The nanobody in this design run covers a patch of a PqqD family protein from an unclassified Sphingomonas, where an exposed strand runs through a short loop into a helix, with a second helix alongside. The surface mixes hydrophobic side chains, open backbone groups and several charges. All structures and binding effects described here come from computation, not measurement.

Target sequence: METRQVIFRKNIGQFLETEIDGEAVLMKVETGRFNALKETGMAIWQAIDGHRDPAAIAASLAERYDIAPDICAADIDAFLRELEQAGFVVAA

Starting nanobody: QVQLQESGGGLVQAGGSLRLSCAASGTISSLDTMGWYRQAPGKEREFVATISGFGKPKYADSVKGRFTISRDNAKNTVYLQMNSLKPEDTAVYYCAVGPQLSIEDPGEYTYWGQGTQVTVSS

Predicted structure:
Amino acid sequence: METRQVIFRKNIGQFLETEIDGEAVLMKVETGRFNALKETGMAIWQAIDGHRDPAAIAASLAERYDIAPDICAADIDAFLRELEQAGFVVAA
Amino acid sequence: QVQLQESGGGLVQAGGSLRLSCAASGTISSLDTMGWYRQAPGKEREFVATISGFGKPKYADSVKGRFTISRDNAKNTVYLQMNSLKPEDTAVYYCAVGPQLSIEDPGEYTYWGQGTQVTVSS
């Protein structure tokens, strides 16, 4: 039993999303605070569909982009937990 | 906690080369952007080069073709190879590491080094 295999979904309704120059800008509805997703973070964000654990996200990115083999599911999980802490995703 | 330590700066004649290194003392994500910025006396800090978690480099126009950024994730280290140095490259060079989810202030980095001096004599 692995405690790190969490499937996240976007926390729809709790933020507004816009795109500027290919990067997502997320605004929390309650606070009005903004966050920007940088290139790698944007790619992960686009792969979140509510059905992928971190390993599935890594596989999706490898199919879509020419990614060096040193991106791992543990780093993606850590990023998803940063998104959760900021209020943009929740466990599915 | 991440601490960044730059090394490899110094005095070099125009046309020469230097290689800067920046080692992190803590854990950083392979997804984080790593980069180099520089600040000359009396000027604002300016972008030099970044390398994404996917390994894609970006360069300021003033250094394209002369500088090469690279990273070694196993050693938590980013490098800047500086060739064909010019007096206008003289500055303190700062290493930076930035999260993929940045705070409202664009260009914000979570961790900065203390800087290493590069001086290019004519």

Numbering runs sequentially along each chain and follows no antibody scheme. Each variant is built on the working design, the best so far, and compared with it. Mutated residues always belong to the binder, and the residues they contact belong to the target.

## Variant 1: positions 54 and 104

Phe54→Ser/Glu104→Ile changes two loops. In CDR2, Phe54 rests against the target's Thr40, Ala43, Ile67 and Ile71, while in CDR3, Glu104 makes a backbone-to-backbone hydrogen bond with Phe34. The variant ranks worse and has no reliably modelled pose. Serine probably leaves a hydrophobic patch uncovered, though either mutation could be responsible.

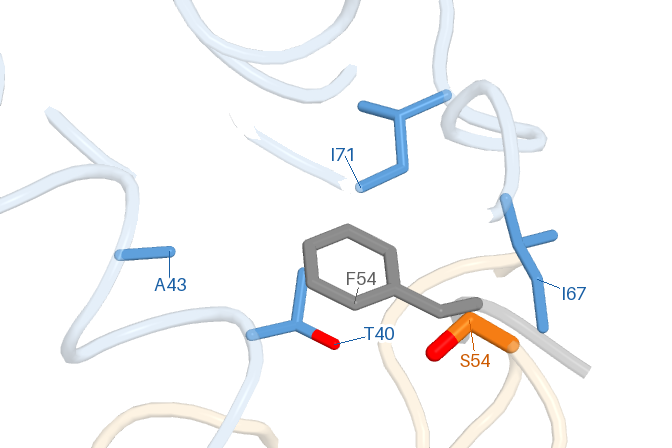
Phe54→Ser near Thr40, Ala43, Ile67 and Ile71, with the old side chain gray, the new one orange and target residues blue. Only one of the repeated predictions is pictured each time, with dashes for its possible hydrogen bonds; some don't hold up in repeat predictions, and the text doesn't count them.

## Variant 2: position 54

Phe54→Leu puts an aliphatic side chain in place of the ring lying against Thr40, Ala43, Ile67 and Ile71. It outperforms the starting nanobody in silico and becomes the working design. Leu54 contacts Thr40, Tyr65 and Pro69, and the backbones of binder residues 53 and 54 both gain hydrogen bonds to Thr40. Leucine may keep enough hydrophobic bulk while letting the loop settle closer.

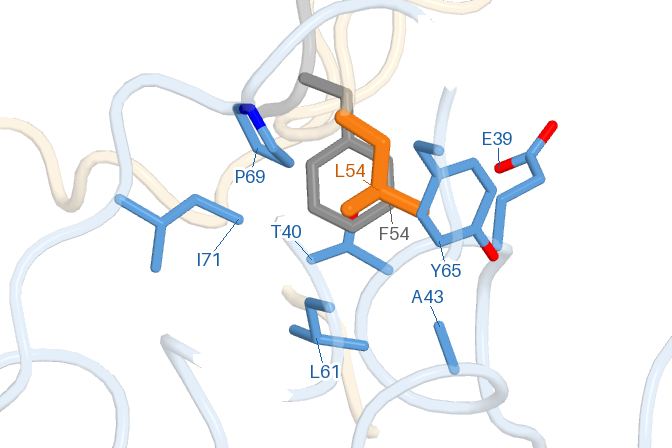
Phe54→Leu among target residues including Thr40, Tyr65 and Pro69.

## Variant 3: position 30

Ser30→Thr adds a methyl group to a CDR1 residue that hydrogen-bonds to Asp75 and the backbone of Cys72. The ranking is about level, so serine stays. Thr30 keeps the Asp75 bonds but loses the Cys72 one. Elsewhere, the binder's Asn73 gains a hydrogen bond to Asp70 and its Lys58 loses a salt bridge to Glu39. Either hydroxyl side chain seems to satisfy Asp75.

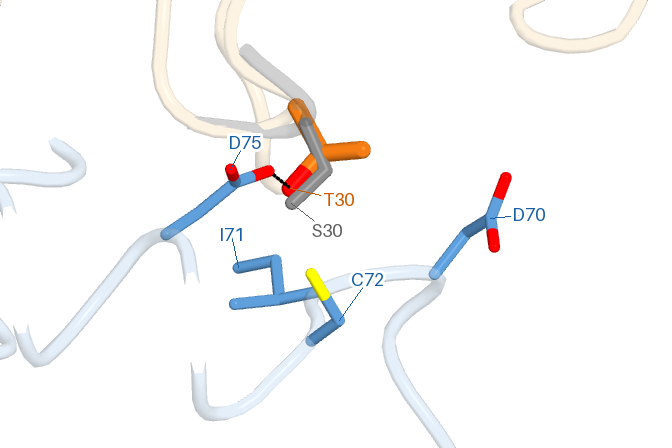
Ser30→Thr beside the target's Cys72 and Asp75.

## Variant 4: positions 101 and 108

Leu101→Phe/Glu108→Ser alters CDR3, where Leu101 sits against Asn35, Leu37 and Leu83, and Glu108 only grazes Lys38. Predicted binding is essentially unchanged, and neither mutation is kept. Phe101 reaches further, adding Phe79, Glu82, Ala86 and Phe88, while Ser108 stays peripheral and the binder's Lys58 loses its salt bridge. The site appears to have room for a ring, but broader contact brings this pair no net gain.

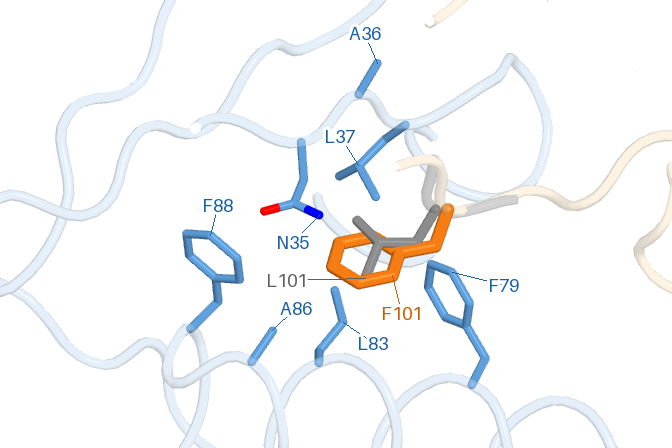
Leu101→Phe with the target's Leu37, Phe79, Leu83 and Phe88.

## Variant 5: position 29

Ser29→Lys places a positive charge on a CDR1 residue that just brushes Asp75. This variant scores below the working design, and its placement on the target is uncertain. A nearby acid evidently does not guarantee a useful salt bridge, and the contacts do not explain the decline.

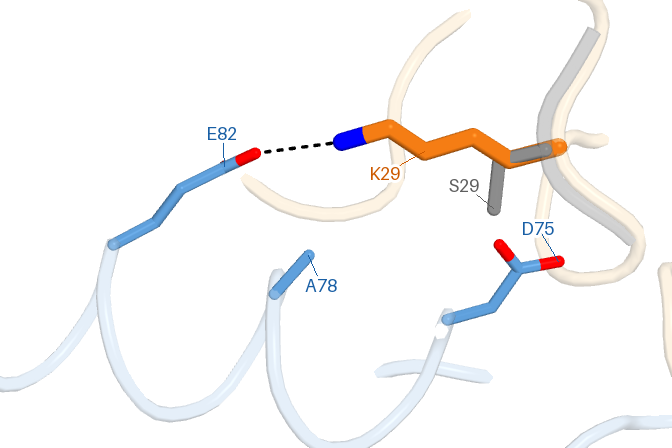
Ser29→Lys near the target's Asp75, Ala78 and Glu82.

## Variant 6: position 54

Leu54→Arg replaces the residue that nestles against Thr40, Tyr65 and Pro69 and bonds to Thr40 through its backbone. The mutation is predicted to diminish binding sharply, and no dependable pose emerges. A long, charged side chain is probably a poor fit for this largely nonpolar spot.

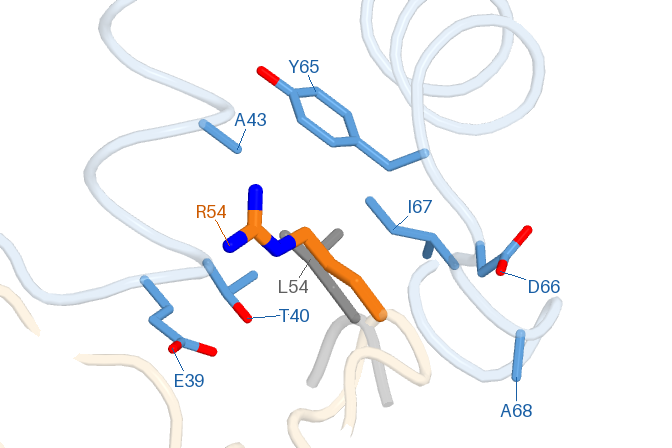
Leu54→Arg near the target's Glu39, Thr40, Tyr65 and Asp66.

## Variant 7: positions 29 and 101

Ser29→Thr/Leu101→Val introduces two β-branched residues. Ser29 lies at the edge of Asp75, and Leu101 meets Asn35, Leu37 and Leu83. Together the mutations underperform in silico. Thr29 now leans on Asp75, but Val101 trades leucine's partners for Phe79 alone. Valine may be too short to span the site, although it is not tested separately.

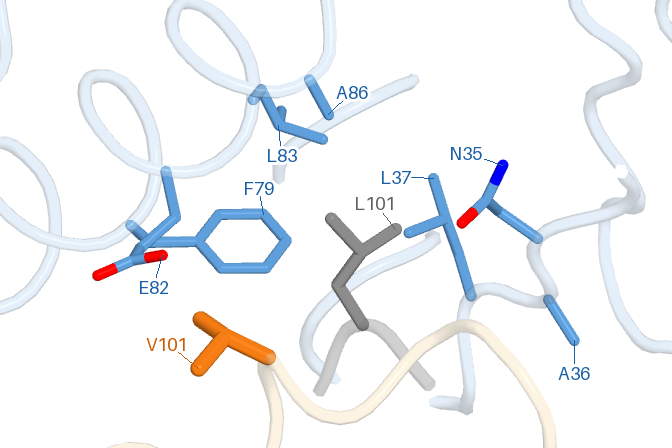
Leu101→Val with the target's Asn35, Leu37, Phe79 and Leu83.

## Variant 8: positions 31 and 99

Leu31→Phe/Pro99→Gln enlarges a CDR1 residue surrounded by Thr40, Ile44, Ile71, Asp75, Ile76 and Phe79, and removes a CDR3 proline that skims Lys38. The pair ranks far worse, with no trustworthy model of the complex. The ring could overfill leucine's pocket, the loop could lose its shape without proline, or both.

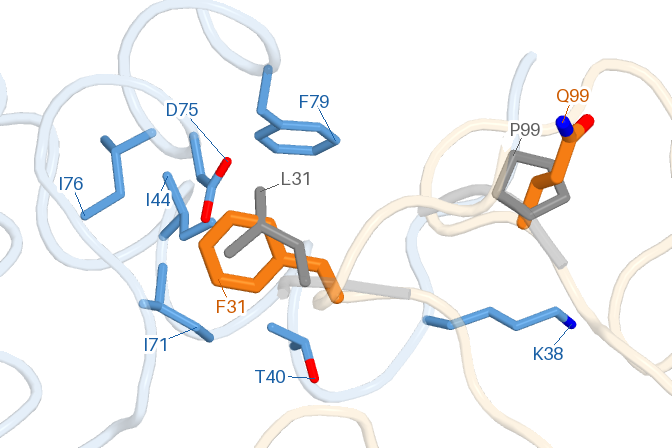
Leu31→Phe/Pro99→Gln with the target's Lys38, Ile44, Ile76 and Phe79.

## Variant 9: positions 31 and 100

Leu31→Ser/Gln100→Ala shortens two side chains. Leu31 occupies the pocket between the target's helices. Gln100 pairs backbones with Lys38, hydrogen-bonds to the backbone of Thr40 and Gly41, and lies against those two and Phe79. The result scores below the working design and cannot be placed with confidence. Losing hydrophobic filling and a polar side chain together is a plausible cause.

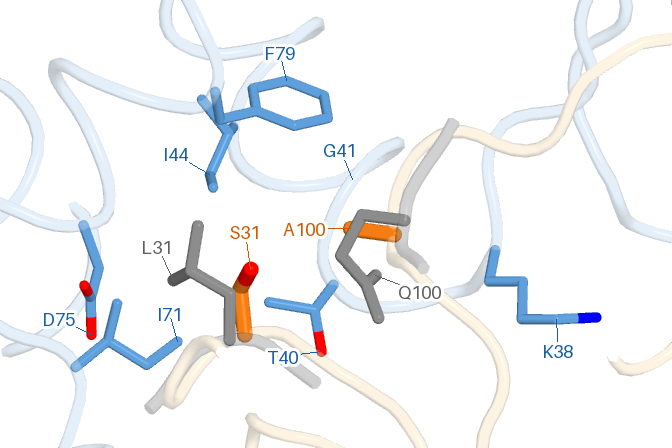
Leu31→Ser/Gln100→Ala near the target's Thr40, Gly41, Ile44 and Phe79.

## Variant 10: positions 54 and 100

Leu54→Thr/Gln100→Leu makes one site more polar and the other less so. Leu54 covers Thr40, Tyr65 and Pro69, while Gln100 bonds to the backbone at Lys38, Thr40 and Gly41. Predicted binding diminishes greatly, and the pose is unresolved. Leucine's side chain cannot hydrogen-bond and threonine offers less nonpolar surface, so both may contribute.

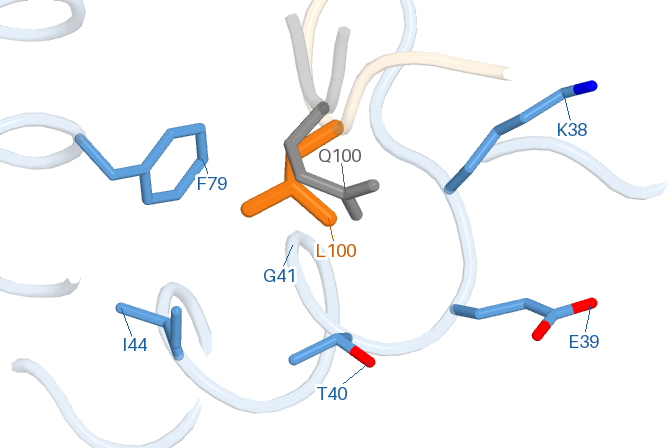
Gln100→Leu beside the target's Lys38, Thr40, Gly41 and Phe79.

## Variant 11: positions 54 and 104

Leu54→Phe/Glu104→Pro restores the original ring at the Thr40 and Tyr65 patch and replaces a glutamate that here forms a salt bridge with Arg33 and a backbone bond with Phe34. The combination ranks worse. Phe54 touches more residues but loses the backbone bond to Thr40. Pro104, which has neither a charge nor an amide hydrogen, only rests against Asn35. Those lost polar contacts likely outweigh the added packing.

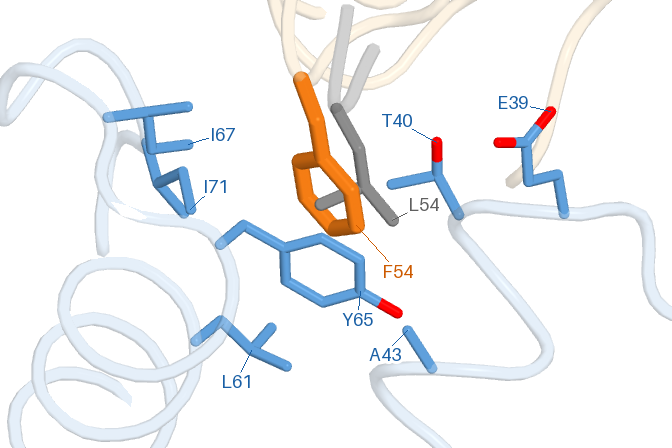
Leu54→Phe with the target's Thr40, Ala43, Leu61, Tyr65 and Ile71.

## Variant 12: positions 52 and 103

Ser52→Asn/Ile103→Asn changes two marginal contacts: Ser52 in CDR2 grazes Glu39 and Thr40, and Ile103 in CDR3 grazes Phe34 and Asn35. The variant scores above the working design and takes its place. Asn52 remains marginal, while Asn103 hydrogen-bonds to Asn35, and the binder's Leu31 slips away from Ile71. The new bond could help, but the two mutations share the credit.

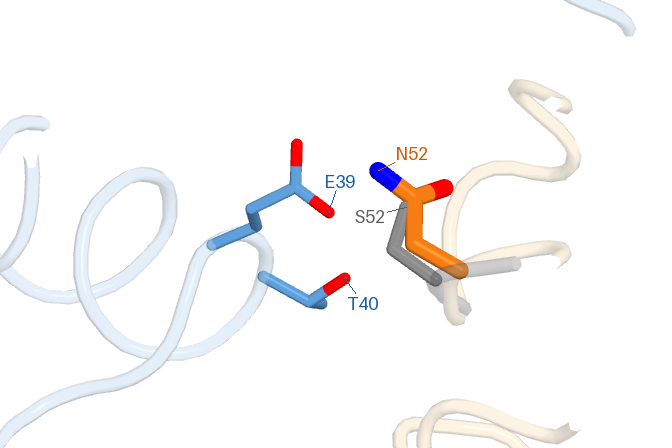
Ser52→Asn beside the target's Glu39 and Thr40.

## Variant 13: positions 31 and 54

Leu31→Pro/Leu54→Val shrinks two leucines, the first contacting Thr40, Ile44, Asp75, Ile76 and Phe79, the second now contacting Thr40, Tyr65 and Ile67. It underperforms badly in silico, without a credible pose. Both replacements have less reach, and proline may also distort CDR1.

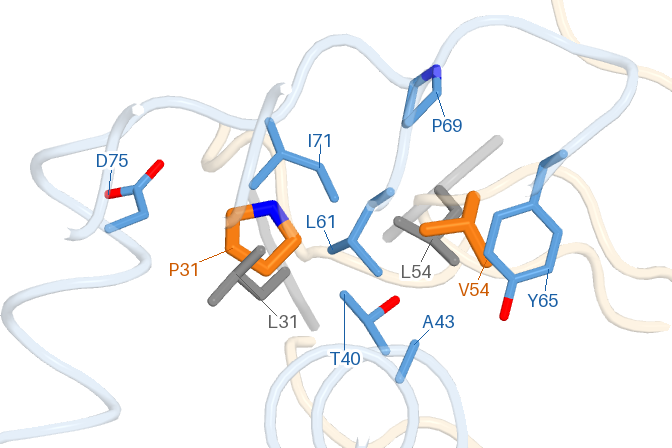
Leu31→Pro/Leu54→Val near the target's Thr40, Tyr65, Ile71 and Asp75.

## Variant 14: positions 33 and 100

Thr33→Asp/Gln100→Thr adds a charge in CDR1 and shortens a CDR3 side chain. Thr33 has no consistent target contact, whereas Gln100 bonds to the backbone at Lys38, Thr40 and Gly41. The pair is predicted to boost binding substantially, and both mutations are carried forward.

Asp33 forms a salt bridge with Lys38. Thr100 gives up the Thr40 bond but keeps those to Lys38 and Gly41, along with contact to Phe79. The binder's Ser30, Leu31 and Leu54 pick up Cys72, Ile71 and Glu39 respectively, though Lys58 loses its bridge to Glu39. The new charge pair and a closer fit probably both help, but their shares are unknown.

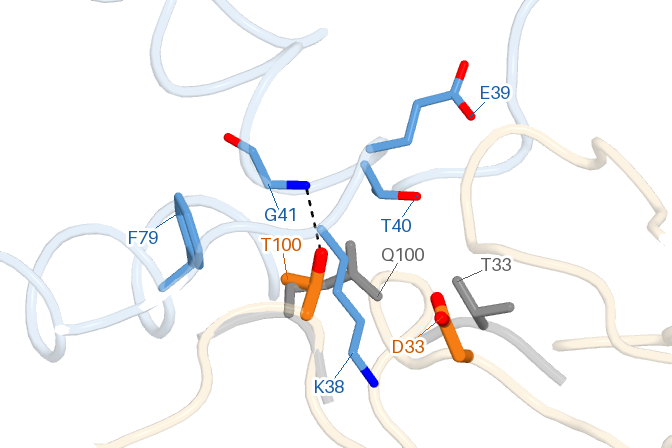
Thr33→Asp/Gln100→Thr with the target's Lys38, Gly41 and Phe79.

## Variant 15: positions 99 and 103

Pro99→Tyr/Asn103→Phe puts two rings into CDR3, where Pro99 skims Lys38 and Asn103 hydrogen-bonds to Asn35. This variant ranks worse. Neither ring makes much contact. The binder's Glu104 regains its backbone bond with Phe34, but the Asn35 bond and Asp33's salt bridge to Lys38 both disappear, which may account for the drop.

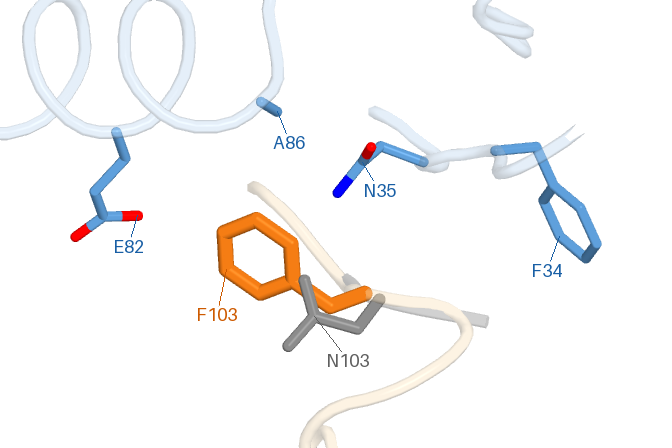
Asn103→Phe near the target's Phe34 and Asn35.

## Variant 16: position 103

Asn103→Phe alone replaces the residue that bonds to Asn35. It scores about even with the working design, which keeps asparagine. Phe103 lies against Arg33, and the binder's Glu104 pairs backbones with Phe34. These contacts may offset the lost hydrogen bond, which therefore looks dispensable.

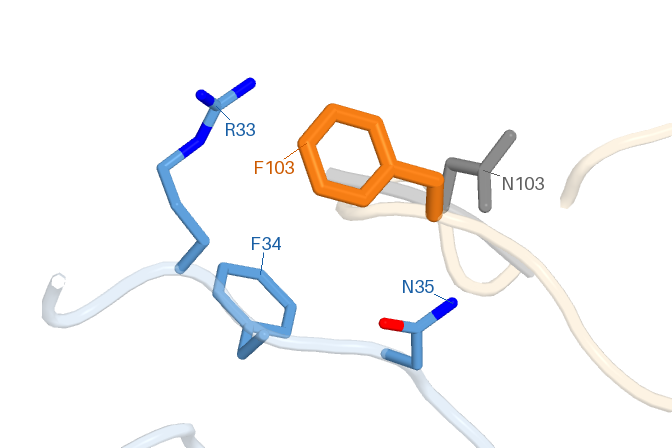
Asn103→Phe with the target's Arg33, Phe34 and Asn35.

## Variant 17: position 99

Pro99→Tyr alone changes the residue at the fringe of Lys38. It underperforms in silico, suggesting that it also drove the decline in variant 15. Tyr99 hardly meets the target, yet the binder again loses Asp33's salt bridge, along with Ser30's bond to Cys72. Proline may hold the loops in position, or tyrosine may crowd them.

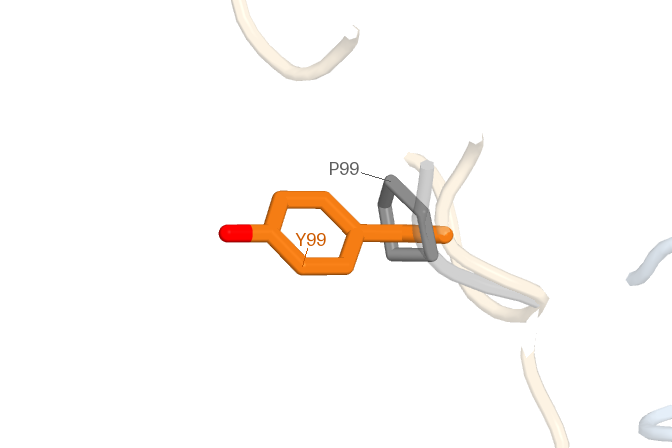
Pro99→Tyr, with no target residue close enough to be drawn.

## Variant 18: positions 33 and 54

Asp33→Asn/Leu54→Phe neutralizes the partner of Lys38 and replaces the leucine that contacts Glu39, Thr40, Ala43, Tyr65 and Pro69. The variant scores far below the working design. Asn33 touches Lys38 without a salt bridge, Phe54 again lacks the backbone bond to Thr40, and the binder's Ser30 and Leu31 both lose contacts. New contacts from its Lys58 to Glu39 and its Pro106 to Ile20 and Glu23 apparently cannot compensate.

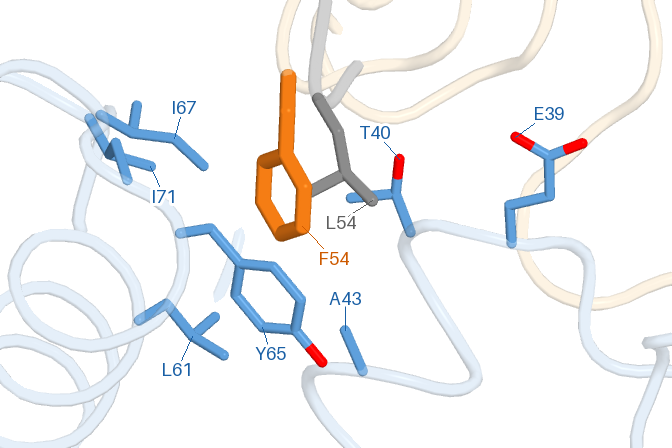
Leu54→Phe among the target's Thr40, Ala43, Leu61, Tyr65 and Ile67.

## What this target wants

The best design is variant 14, carrying Thr33→Asp/Ser52→Asn/Phe54→Leu/Gln100→Thr/Ile103→Asn. It ranks far better than the starting nanobody, and its interface is predicted with confidence.

Final nanobody: QVQLQESGGGLVQAGGSLRLSCAASGTISSLDDMGWYRQAPGKEREFVATINGLGKPKYADSVKGRFTISRDNAKNTVYLQMNSLKPEDTAVYYCAVGPTLSNEDPGEYTYWGQGTQVTVSS

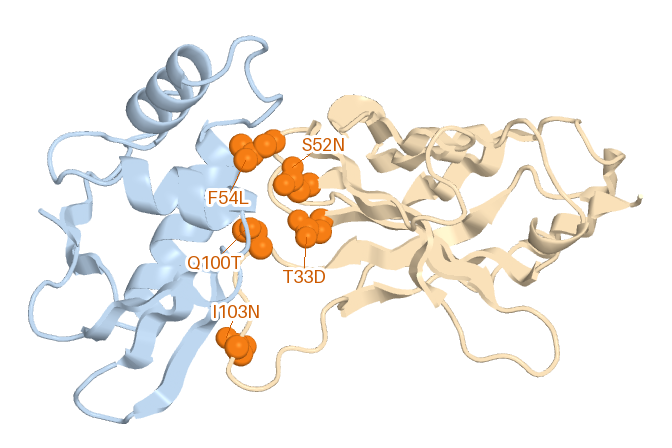
The final complex, with the target pale blue, the binder pale orange and the side chains that differ from the start as orange spheres.

The predictions favor three hydrophobic anchors on the binder: Leu31 between the target's helices, Leu54 against Thr40 and Tyr65, and Leu101 against Leu37, Phe79 and Leu83. Leucine ranks better than phenylalanine at 54, while a ring seems tolerable at 101. Every variant replacing Leu31 ranks worse, though always with a second mutation present.

Around these anchors, the models favor an acid at binder position 33 facing Lys38, a hydroxyl at 30 facing Asp75, and a compact polar residue at 100. Binder residues 100, 102 and 104 hydrogen-bond to the target's backbone at Lys38, Ala36 and Phe34, while position 103 accepts asparagine or phenylalanine.

The predictions argue against arginine at 54, lysine at 29 and tyrosine in place of Pro99. With less certainty, since these changes come only in pairs, they also discourage shrinking the anchors, neutralizing Asp33 or putting proline at 104.